# Side-chain swaps in a nanobody against a folate-pathway kinase

The starting design is a nanobody that meets its target, 2-amino-4-hydroxy-6-hydroxymethyldihydropteridine diphosphokinase from a gammaproteobacterium, with all three CDR loops and part of its framework.

Target: MPRVYLGIGSNVAREANIAGALESLRERFAPLTVSPVYESKAVGFDGPSFHNLVVGFDTDLDLLALRGALSEVEHRHGRCLEAPRYAPRPLDLDILLYGNRVFRTNGIEVPRRDILQYAFVLRPLADIAPDLRHPANGRRIADLWRAFDQTAQPLWPLPRARR

Starting nanobody: QVQLVESGGGLVQAGGSLRLSCAASGRIVDIRAMGWFRQAPGKERESVAAINWNIGITHYADSVKGRFTISRDNSKNTVYLQMNSLKPEDTAVYYCAAERKMGRPPGEPRIYWGQGTQVTVSS

Predicted complex (target, then binder):
């Protein structure tokens, strides 16, 4: 069964959306390994702060089926273009890693480039998978975090979210 | 970043049909949904139809329900708007739109817009 790491992000009703997402994910993918939650700001523009975390789980779903299942959870907790009038903010569930696969097609990218680009992905991933090697470059996630320019992207840890 | 290219607009008689296409390129992984908006002269831009990129759930404005159909072809990163039973009040510039996932790099818009394609329905 491939090991999956999933990035979770929300910036409106953040505590409720994250708790709901974890409940929904636990229904389908238990047991979950859950990172600390971090608060971050949108880099370069003013905007509401984000809560971000990473979860790990094993699945026998193939990558396309997994993306579809996660999109159903996103839809349950957010809205798309068809309902902008009520302006609730969507929940983002991004597949970061799917086993050792290196794959890009059909709107899926694993390893997701965000791992190397954003502290709000890399830090929580390093918290729960420090010894994992990035499938494309062979470097340990902990080493990638240590080398990351942390001053450019401030993060604040929050108390651990309830299951 | 994402680029959107519309095609398929034109002039048609009332009761006729047109099919709009919108091809997306760039970082498709950052897109949550795609859709169509329209703007008639002197009016605000309004939503017409939208489709969730991954699960295919659709939404339509009341004024087009039963006449317009949005669909997608994920292999071509393209959405289509089939417009049937066209009325003169459907005359507008039609814009393709893509909603970006939140929490993404700075300098990227939340909604990517195409340049628009004119649809004219004569009576």

Numbering runs sequentially along each chain, without an antibody scheme. CDR1 forms salt bridges with the target's Glu109, Arg112 and Asp92. CDR2 lies along the target helix running from Arg67 to His75, while CDR3 reaches the target's Phe45, Phe50 and Tyr118. Several binder side chains, including framework Phe37, gather around the target's Leu81.

All structures and effects here are model predictions, untested by experiment. Each mutant is compared with the parent sequence, the best design up to that point.

## 1. Ile28Thr

This CDR1 swap leaves predicted binding about the same. Neither isoleucine nor threonine touches the target steadily, so the added hydroxyl has no lasting partner there. Binder Ala33 loses contact with target Cys80 at no evident cost. The parent sequence stays.

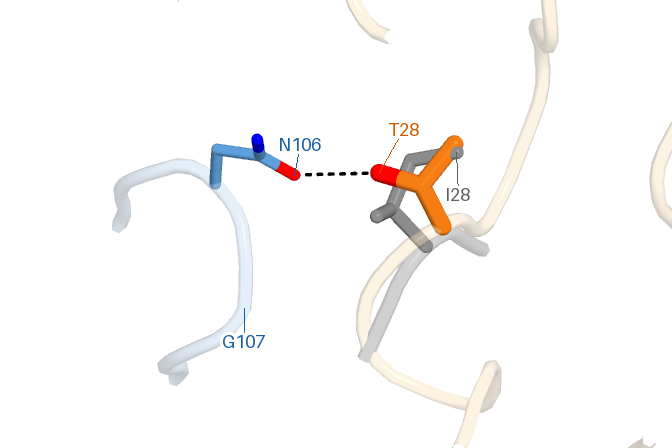
Ile28Thr near target Asn106 and Gly107, with the old side chain in gray, the new one in orange and target residues in blue. Only one of the repeated predictions is pictured each time, with dashes for its possible hydrogen bonds; the text goes by what most predictions agree on, which may be fewer bonds.

## 2. Gly35Trp/His59Lys/Pro105Val

The mutant is a poorer predicted binder, cannot be placed confidently on the target, and is dropped. In the parent sequence, Gly35 at the end of CDR1 grazes target Leu81, His59 in CDR2 rests on target Glu82, and Pro105 in CDR3 meets target Tyr118. Tryptophan may crowd the space beside Leu81, but the three effects cannot be separated.

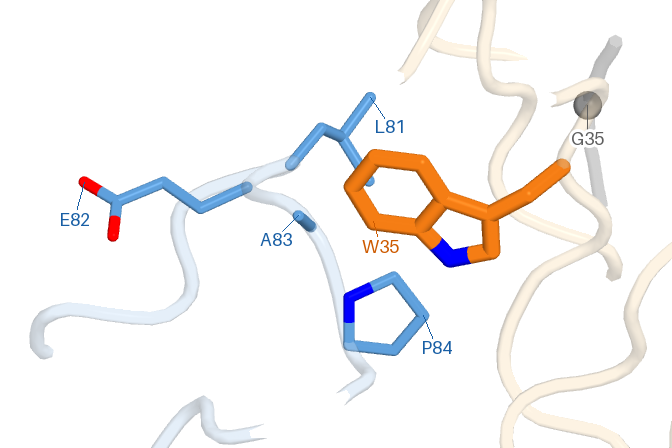
Gly35Trp with target Leu81, Glu82, Ala83 and Pro84.

## 3. Val29Asn

This CDR1 swap is expected to hurt, and no reliable binding geometry emerges. Valine lies against the target's Gly107, Ile108 and Glu109. A polar amide probably suits that close packing less well than a branched hydrocarbon, so valine stays.

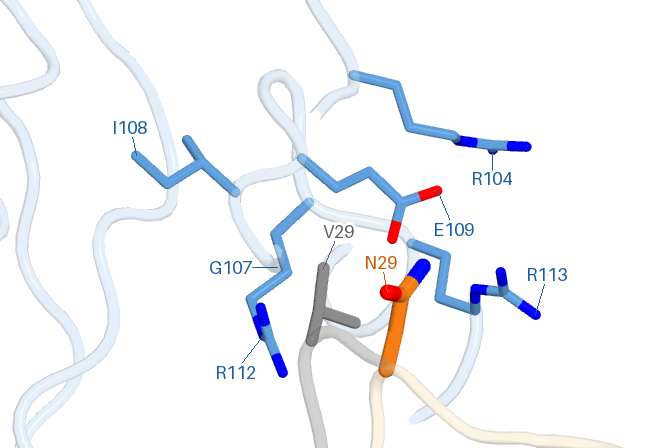
Val29Asn beside target Gly107, Ile108 and Glu109.

## 4. Asn54Asp

With this CDR2 swap, the modelled interaction gets stronger. Asparagine already lies against target Arg67 and hydrogen-bonds to Ser71 on the same helix. Aspartate, nearly identical in shape, keeps those contacts and adds a salt bridge to Arg67, the likely source of the gain.

Elsewhere, binder Ser47 gains a hydrogen bond to the backbone of target Leu81, while binder Lys101 and Arg104 lose salt bridges to target Asp94 and Asp114, respectively. This mutant becomes the parent sequence.

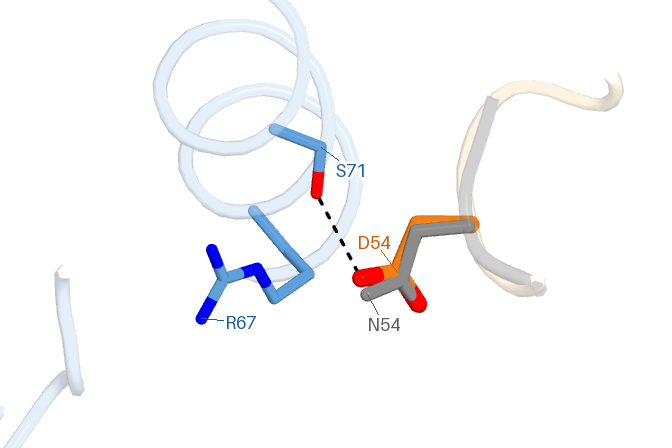
Asn54Asp with target Arg67 and Ser71.

## 5. Ile28Thr

On the new parent sequence, this swap again makes little difference to predicted binding and is not kept. Some CDR3 contacts shift, but neither residue at position 28 engages the target consistently, which suggests a tolerant site.

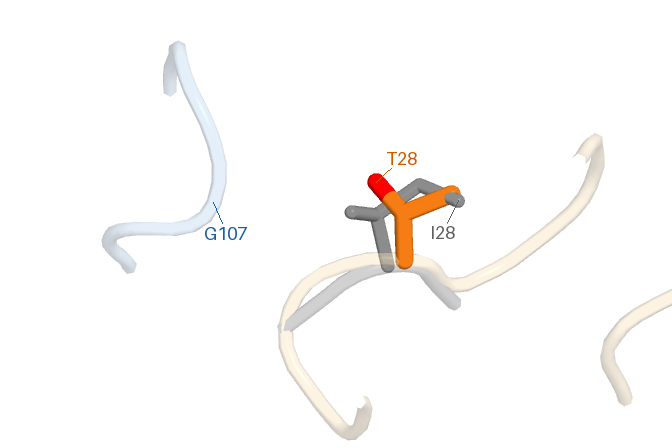
Ile28Thr near target Gly107.

## 6. Ala97Asp

Aspartate at the base of CDR3 is predicted to destabilize the complex, and the binder's placement becomes uncertain. Alanine only brushes target Leu81. A carboxylate beside that hydrophobic side chain may have to shed water without gaining a partner. Alanine is retained.

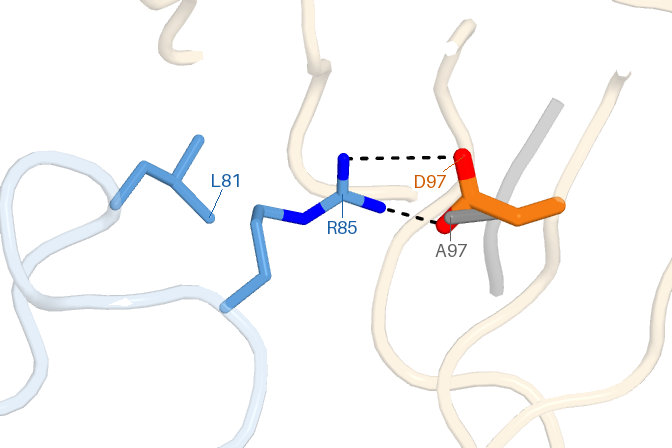
Ala97Asp with target Leu81 and Arg85.

## 7. Arg27His

Predicted binding holds roughly steady after this CDR1 swap. Arginine forms a salt bridge with target Glu109 and packs against target Arg113, but it also brings positive charge close to that residue and the target's Arg104. Histidine keeps only the packing. Losing attraction and repulsion together may even out, and new salt bridges from binder Lys101 to target Glu74 and Asp94 may compensate too. The parent sequence is unchanged.

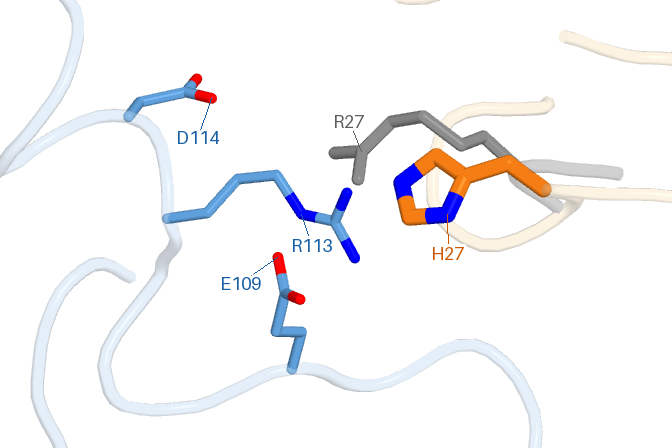
Arg27His with target Glu109, Arg113 and Asp114.

## 8. Val29Ser/Arg32Lys/Ile57Trp

The modelled interaction gets weaker, with no dependable pose, and the swaps are discarded. In CDR1, Val29 had packed along target residues 107–109, while Arg32 paired with target Asp92 and hydrogen-bonded to the Leu91 backbone. In CDR2, Ile57 had rested on target His75. Serine offers less nonpolar surface, lysine fewer hydrogen-bond donors and tryptophan much more bulk, so any of them could be responsible.

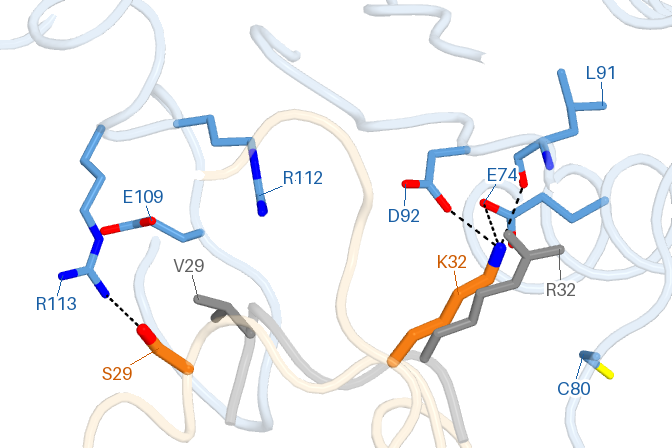
Arg32Lys and Val29Ser with target residues including Glu74, Leu91, Asp92 and Glu109.

## 9. Ile28Thr/Arg104Asn/Pro105Tyr

This mutant is a better predicted binder. In CDR3, Asn104 preserves arginine's hydrogen bond to target Ser40 and its packing on Phe50, then adds a hydrogen bond to Asn52 and contact with Phe120. A short, neutral amide seems to suit this mixed polar and aromatic patch. Binder Tyr105 keeps proline's contact with target Tyr118 and also hydrogen-bonds to Arg112 and Asp114. Nearby, binder Met102 gains packing on target Asp114, Phe120 and Val121.

Thr28 still has no steady contact, and that swap was neutral alone. The gain therefore probably comes from CDR3, although its two swaps cannot be credited individually. All three enter the parent sequence.

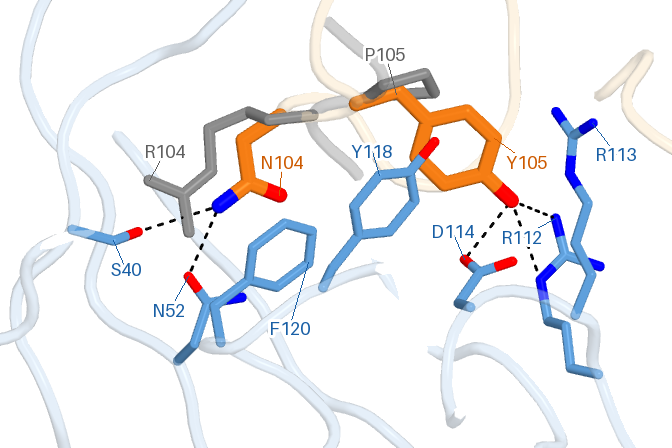
Arg104Asn and Pro105Tyr with target residues including Ser40, Asn52, Arg112, Asp114, Tyr118 and Phe120.

## 10. Pro106Thr

The modelled interaction gets much stronger with this CDR3 swap. Proline touches target Val43 and Tyr118, whereas threonine sits against Tyr118 and Phe120. Its branched side chain may fit these rings better, and removing proline's backbone constraint may let the loop settle differently.

The neighbours do move: binder Met102 gains contact with target Arg112, and binder Tyr105 stops packing on target Asp114 and Tyr118. Thr106 is carried forward.

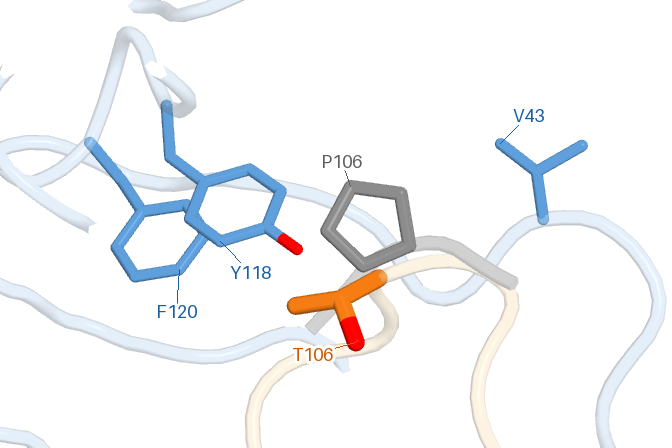
Pro106Thr with target Val43, Tyr118 and Phe120.

## 11. Met102Gly/Thr106Pro/Arg110Trp

These CDR3 swaps are expected to hurt badly, and the mutant has no trustworthy placement. Glycine removes a side chain that touched target Asp94, Arg112, Asp114, Phe120 and Val121. Tryptophan replaces an arginine that hydrogen-bonded to the backbone of target Ala87. Restoring Pro106 reverses the previous gain and probably accounts for part of the loss, but the other shares are unknown. None is kept.

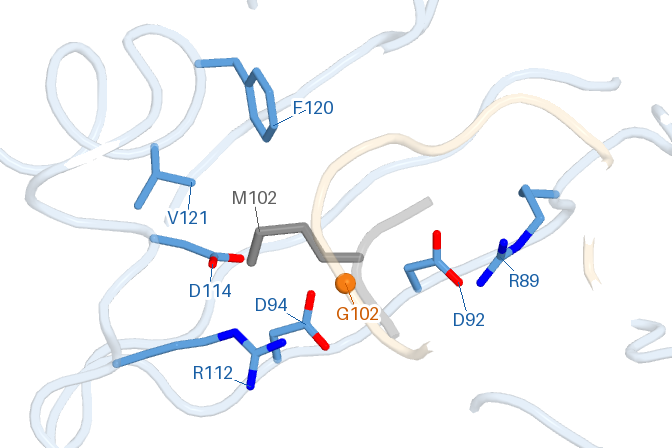
Met102Gly with target residues including Asp94, Arg112, Asp114, Phe120 and Val121.

## 12. Arg27Leu

Leucine at this CDR1 position gives a far poorer predicted binder. It has no steady target contact, giving up both the Glu109 salt bridge and the packing on Arg113. Histidine tolerated losing the bridge in an earlier parent sequence, so the packing may matter more. Binder Met102 also loses contact with target Arg112 and Val121. Arginine stays.

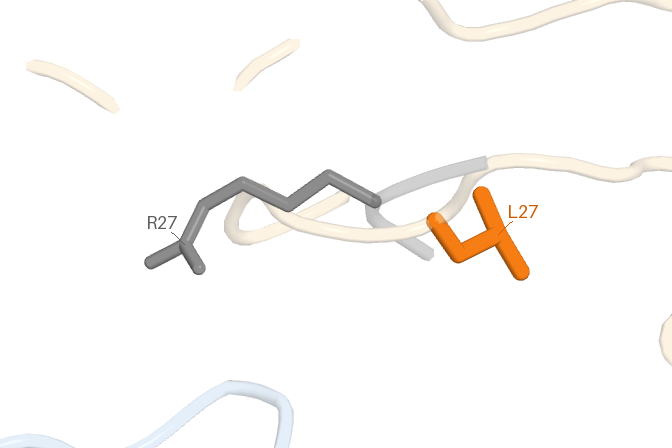
Arg27Leu, with the old binder laid onto the new pose and no target residue near enough to draw.

## 13. Arg27Glu

Reversing the charge is predicted to destabilize the complex greatly. Glutamate forms a salt bridge with target Arg113, but arginine's packing on that residue and its bridge to target Glu109 disappear. Binder Met102 loses the same contacts as in the leucine mutant.

Across the variants, the better performers, arginine and histidine, both pack on Arg113, perhaps helped by their flat side-chain ends. Complementary charge alone seems insufficient, and the swap is rejected.

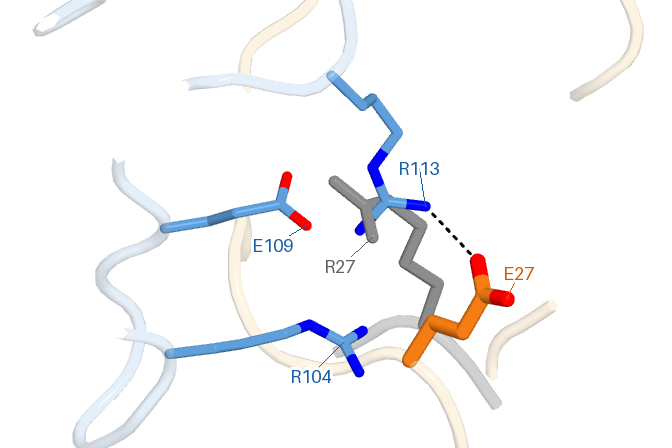
Arg27Glu with target Arg104, Glu109 and Arg113.

## 14. Asp54Leu

The modelled interaction gets much weaker after this CDR2 swap. Leucine still touches target Arg67, but it can neither pair with that charge nor hydrogen-bond to Ser71. The series is consistent: leucine offers packing, asparagine adds hydrogen bonding, and aspartate adds charge as well. These polar contacts appear to be what the helix rewards, and aspartate remains.

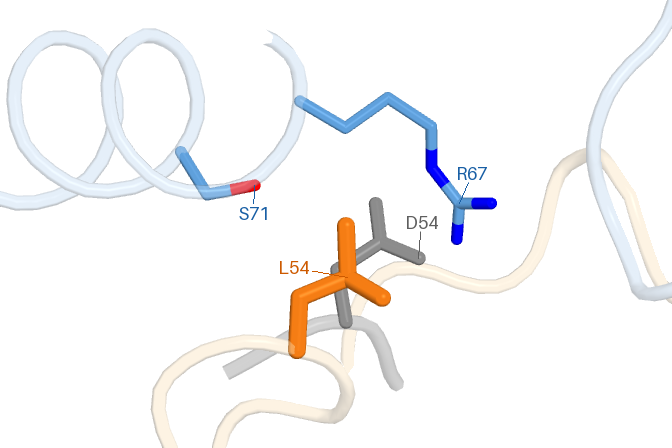
Asp54Leu with target Arg67 and Ser71.

## 15. Arg32Lys

Although it conserves charge, this CDR1 swap is expected to hurt considerably. Arginine forms salt bridges with both Glu74 and Asp92 of the target. Lysine keeps the Asp92 bridge, the hydrogen bond to the Leu91 backbone and the packing on Cys80, but now merely touches Glu74. Arginine's broad guanidinium group can probably span acids that a single ammonium group cannot. The parent sequence keeps arginine.

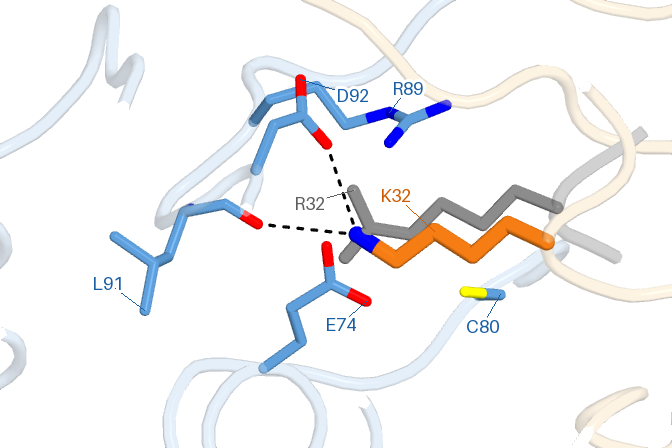
Arg32Lys with target Glu74, Cys80, Arg89, Leu91 and Asp92.

## 16. Gly103Ala

Adding a methyl group here in CDR3 makes a poorer predicted binder. The backbone hydrogen bond to target Asp92 survives, and alanine even gains packing on target Phe50 and Arg89, so the local contacts do not explain the loss. The loop may need glycine's conformational freedom, as binder Met102 slips away from target Val121. Glycine is retained.

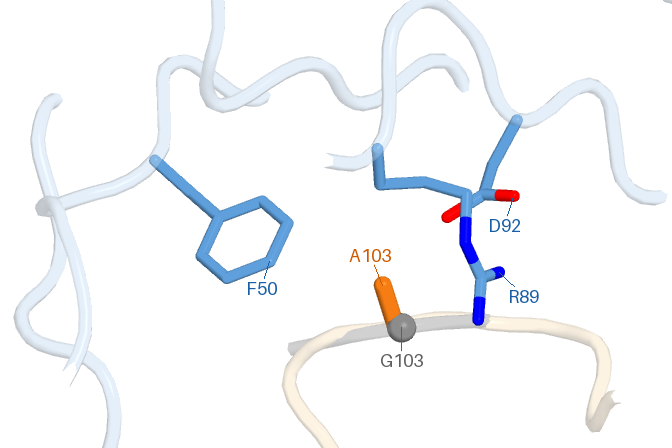
Gly103Ala with target Phe50, Arg89 and Asp92.

## 17. Met102Leu

This CDR3 swap is predicted to destabilize the complex sharply. Methionine reaches target Phe120 and Val121 while lying alongside Asp94, Arg112 and Asp114. Leucine instead packs on target Phe50 and makes a backbone hydrogen bond to Asp92. Both are hydrophobic, but the shorter, branched leucine seems unable to follow methionine's path, and it is not adopted.

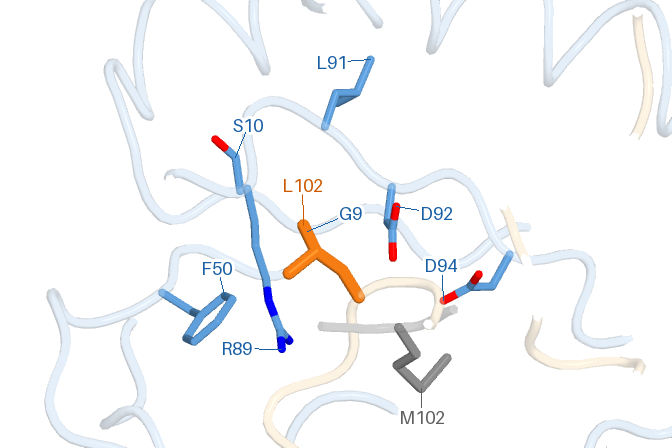
Met102Leu with target residues including Phe50, Arg89, Asp92 and Asp94.

## 18. Thr106Ser

Serine at this CDR3 position gives a much poorer predicted binder. It keeps the hydroxyl but lacks threonine's methyl group, only skimming target Val43 and Tyr118 and losing Phe120. Since proline also misses Phe120, reaching that ring may be threonine's advantage.

Binder Lys101 loses its hydrogen bond to the target's Gly107 backbone too, but that happens in mutants 12 through 17 as well and says little about serine. Threonine stays.

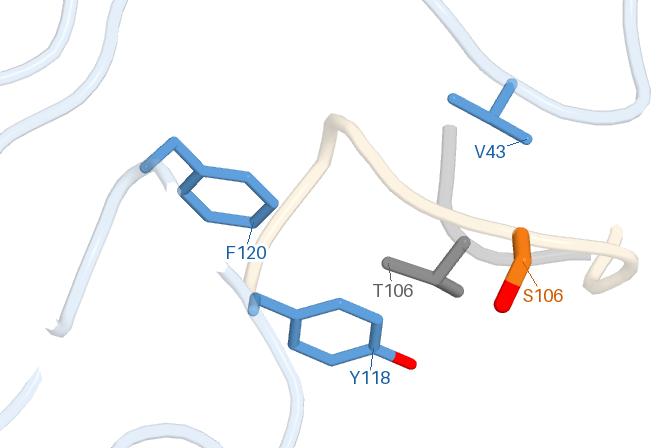
Thr106Ser with target Val43, Tyr118 and Phe120.

## The best design and what the target wants

The best design overall is mutant 10, which carries Ile28Thr/Asn54Asp/Arg104Asn/Pro105Tyr/Pro106Thr. It is a far better predicted binder than the start, although its modelled interface is only moderately certain.

Final nanobody: QVQLVESGGGLVQAGGSLRLSCAASGRTVDIRAMGWFRQAPGKERESVAAINWDIGITHYADSVKGRFTISRDNSKNTVYLQMNSLKPEDTAVYYCAAERKMGNYTGEPRIYWGQGTQVTVSS

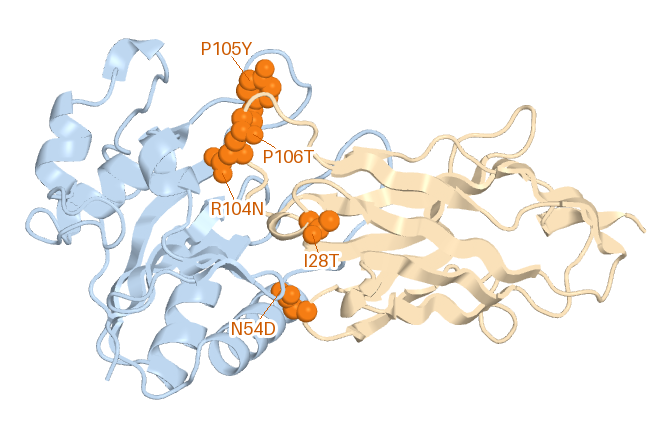
The whole final complex, with the target in pale blue, the binder in pale orange and side chains that differ from the start as orange spheres.

In CDR3, the predictions favor a long, flexible methionine at 102, glycine at 103 and a branched threonine at 106 against target Tyr118 and Phe120. Binder Asn104 and Tyr105 are supported only as a pair. In the final model, the asparagine hydrogen-bonds to target Ser40 and Asn52, and the tyrosine rests on target Ala42, Val43 and Phe45.

In CDR2, they favor aspartate at 54, facing target Arg67 and Ser71. In CDR1, they favor arginine at 32 to span target Glu74 and Asp92, valine over asparagine at 29, and a side chain at 27 that packs on target Arg113. Binder position 28 accepts either isoleucine or threonine.

The predictions argue against an acid at binder position 97 beside target Leu81, leucine at 54, and leucine or glutamate at 27. They also warn against treating similar residues as interchangeable. Arg32Lys, Met102Leu, Gly103Ala and Thr106Ser all look conservative, yet each weakens the modelled interaction, which suggests that this target needs the right shape and reach as well as the right charge and polarity.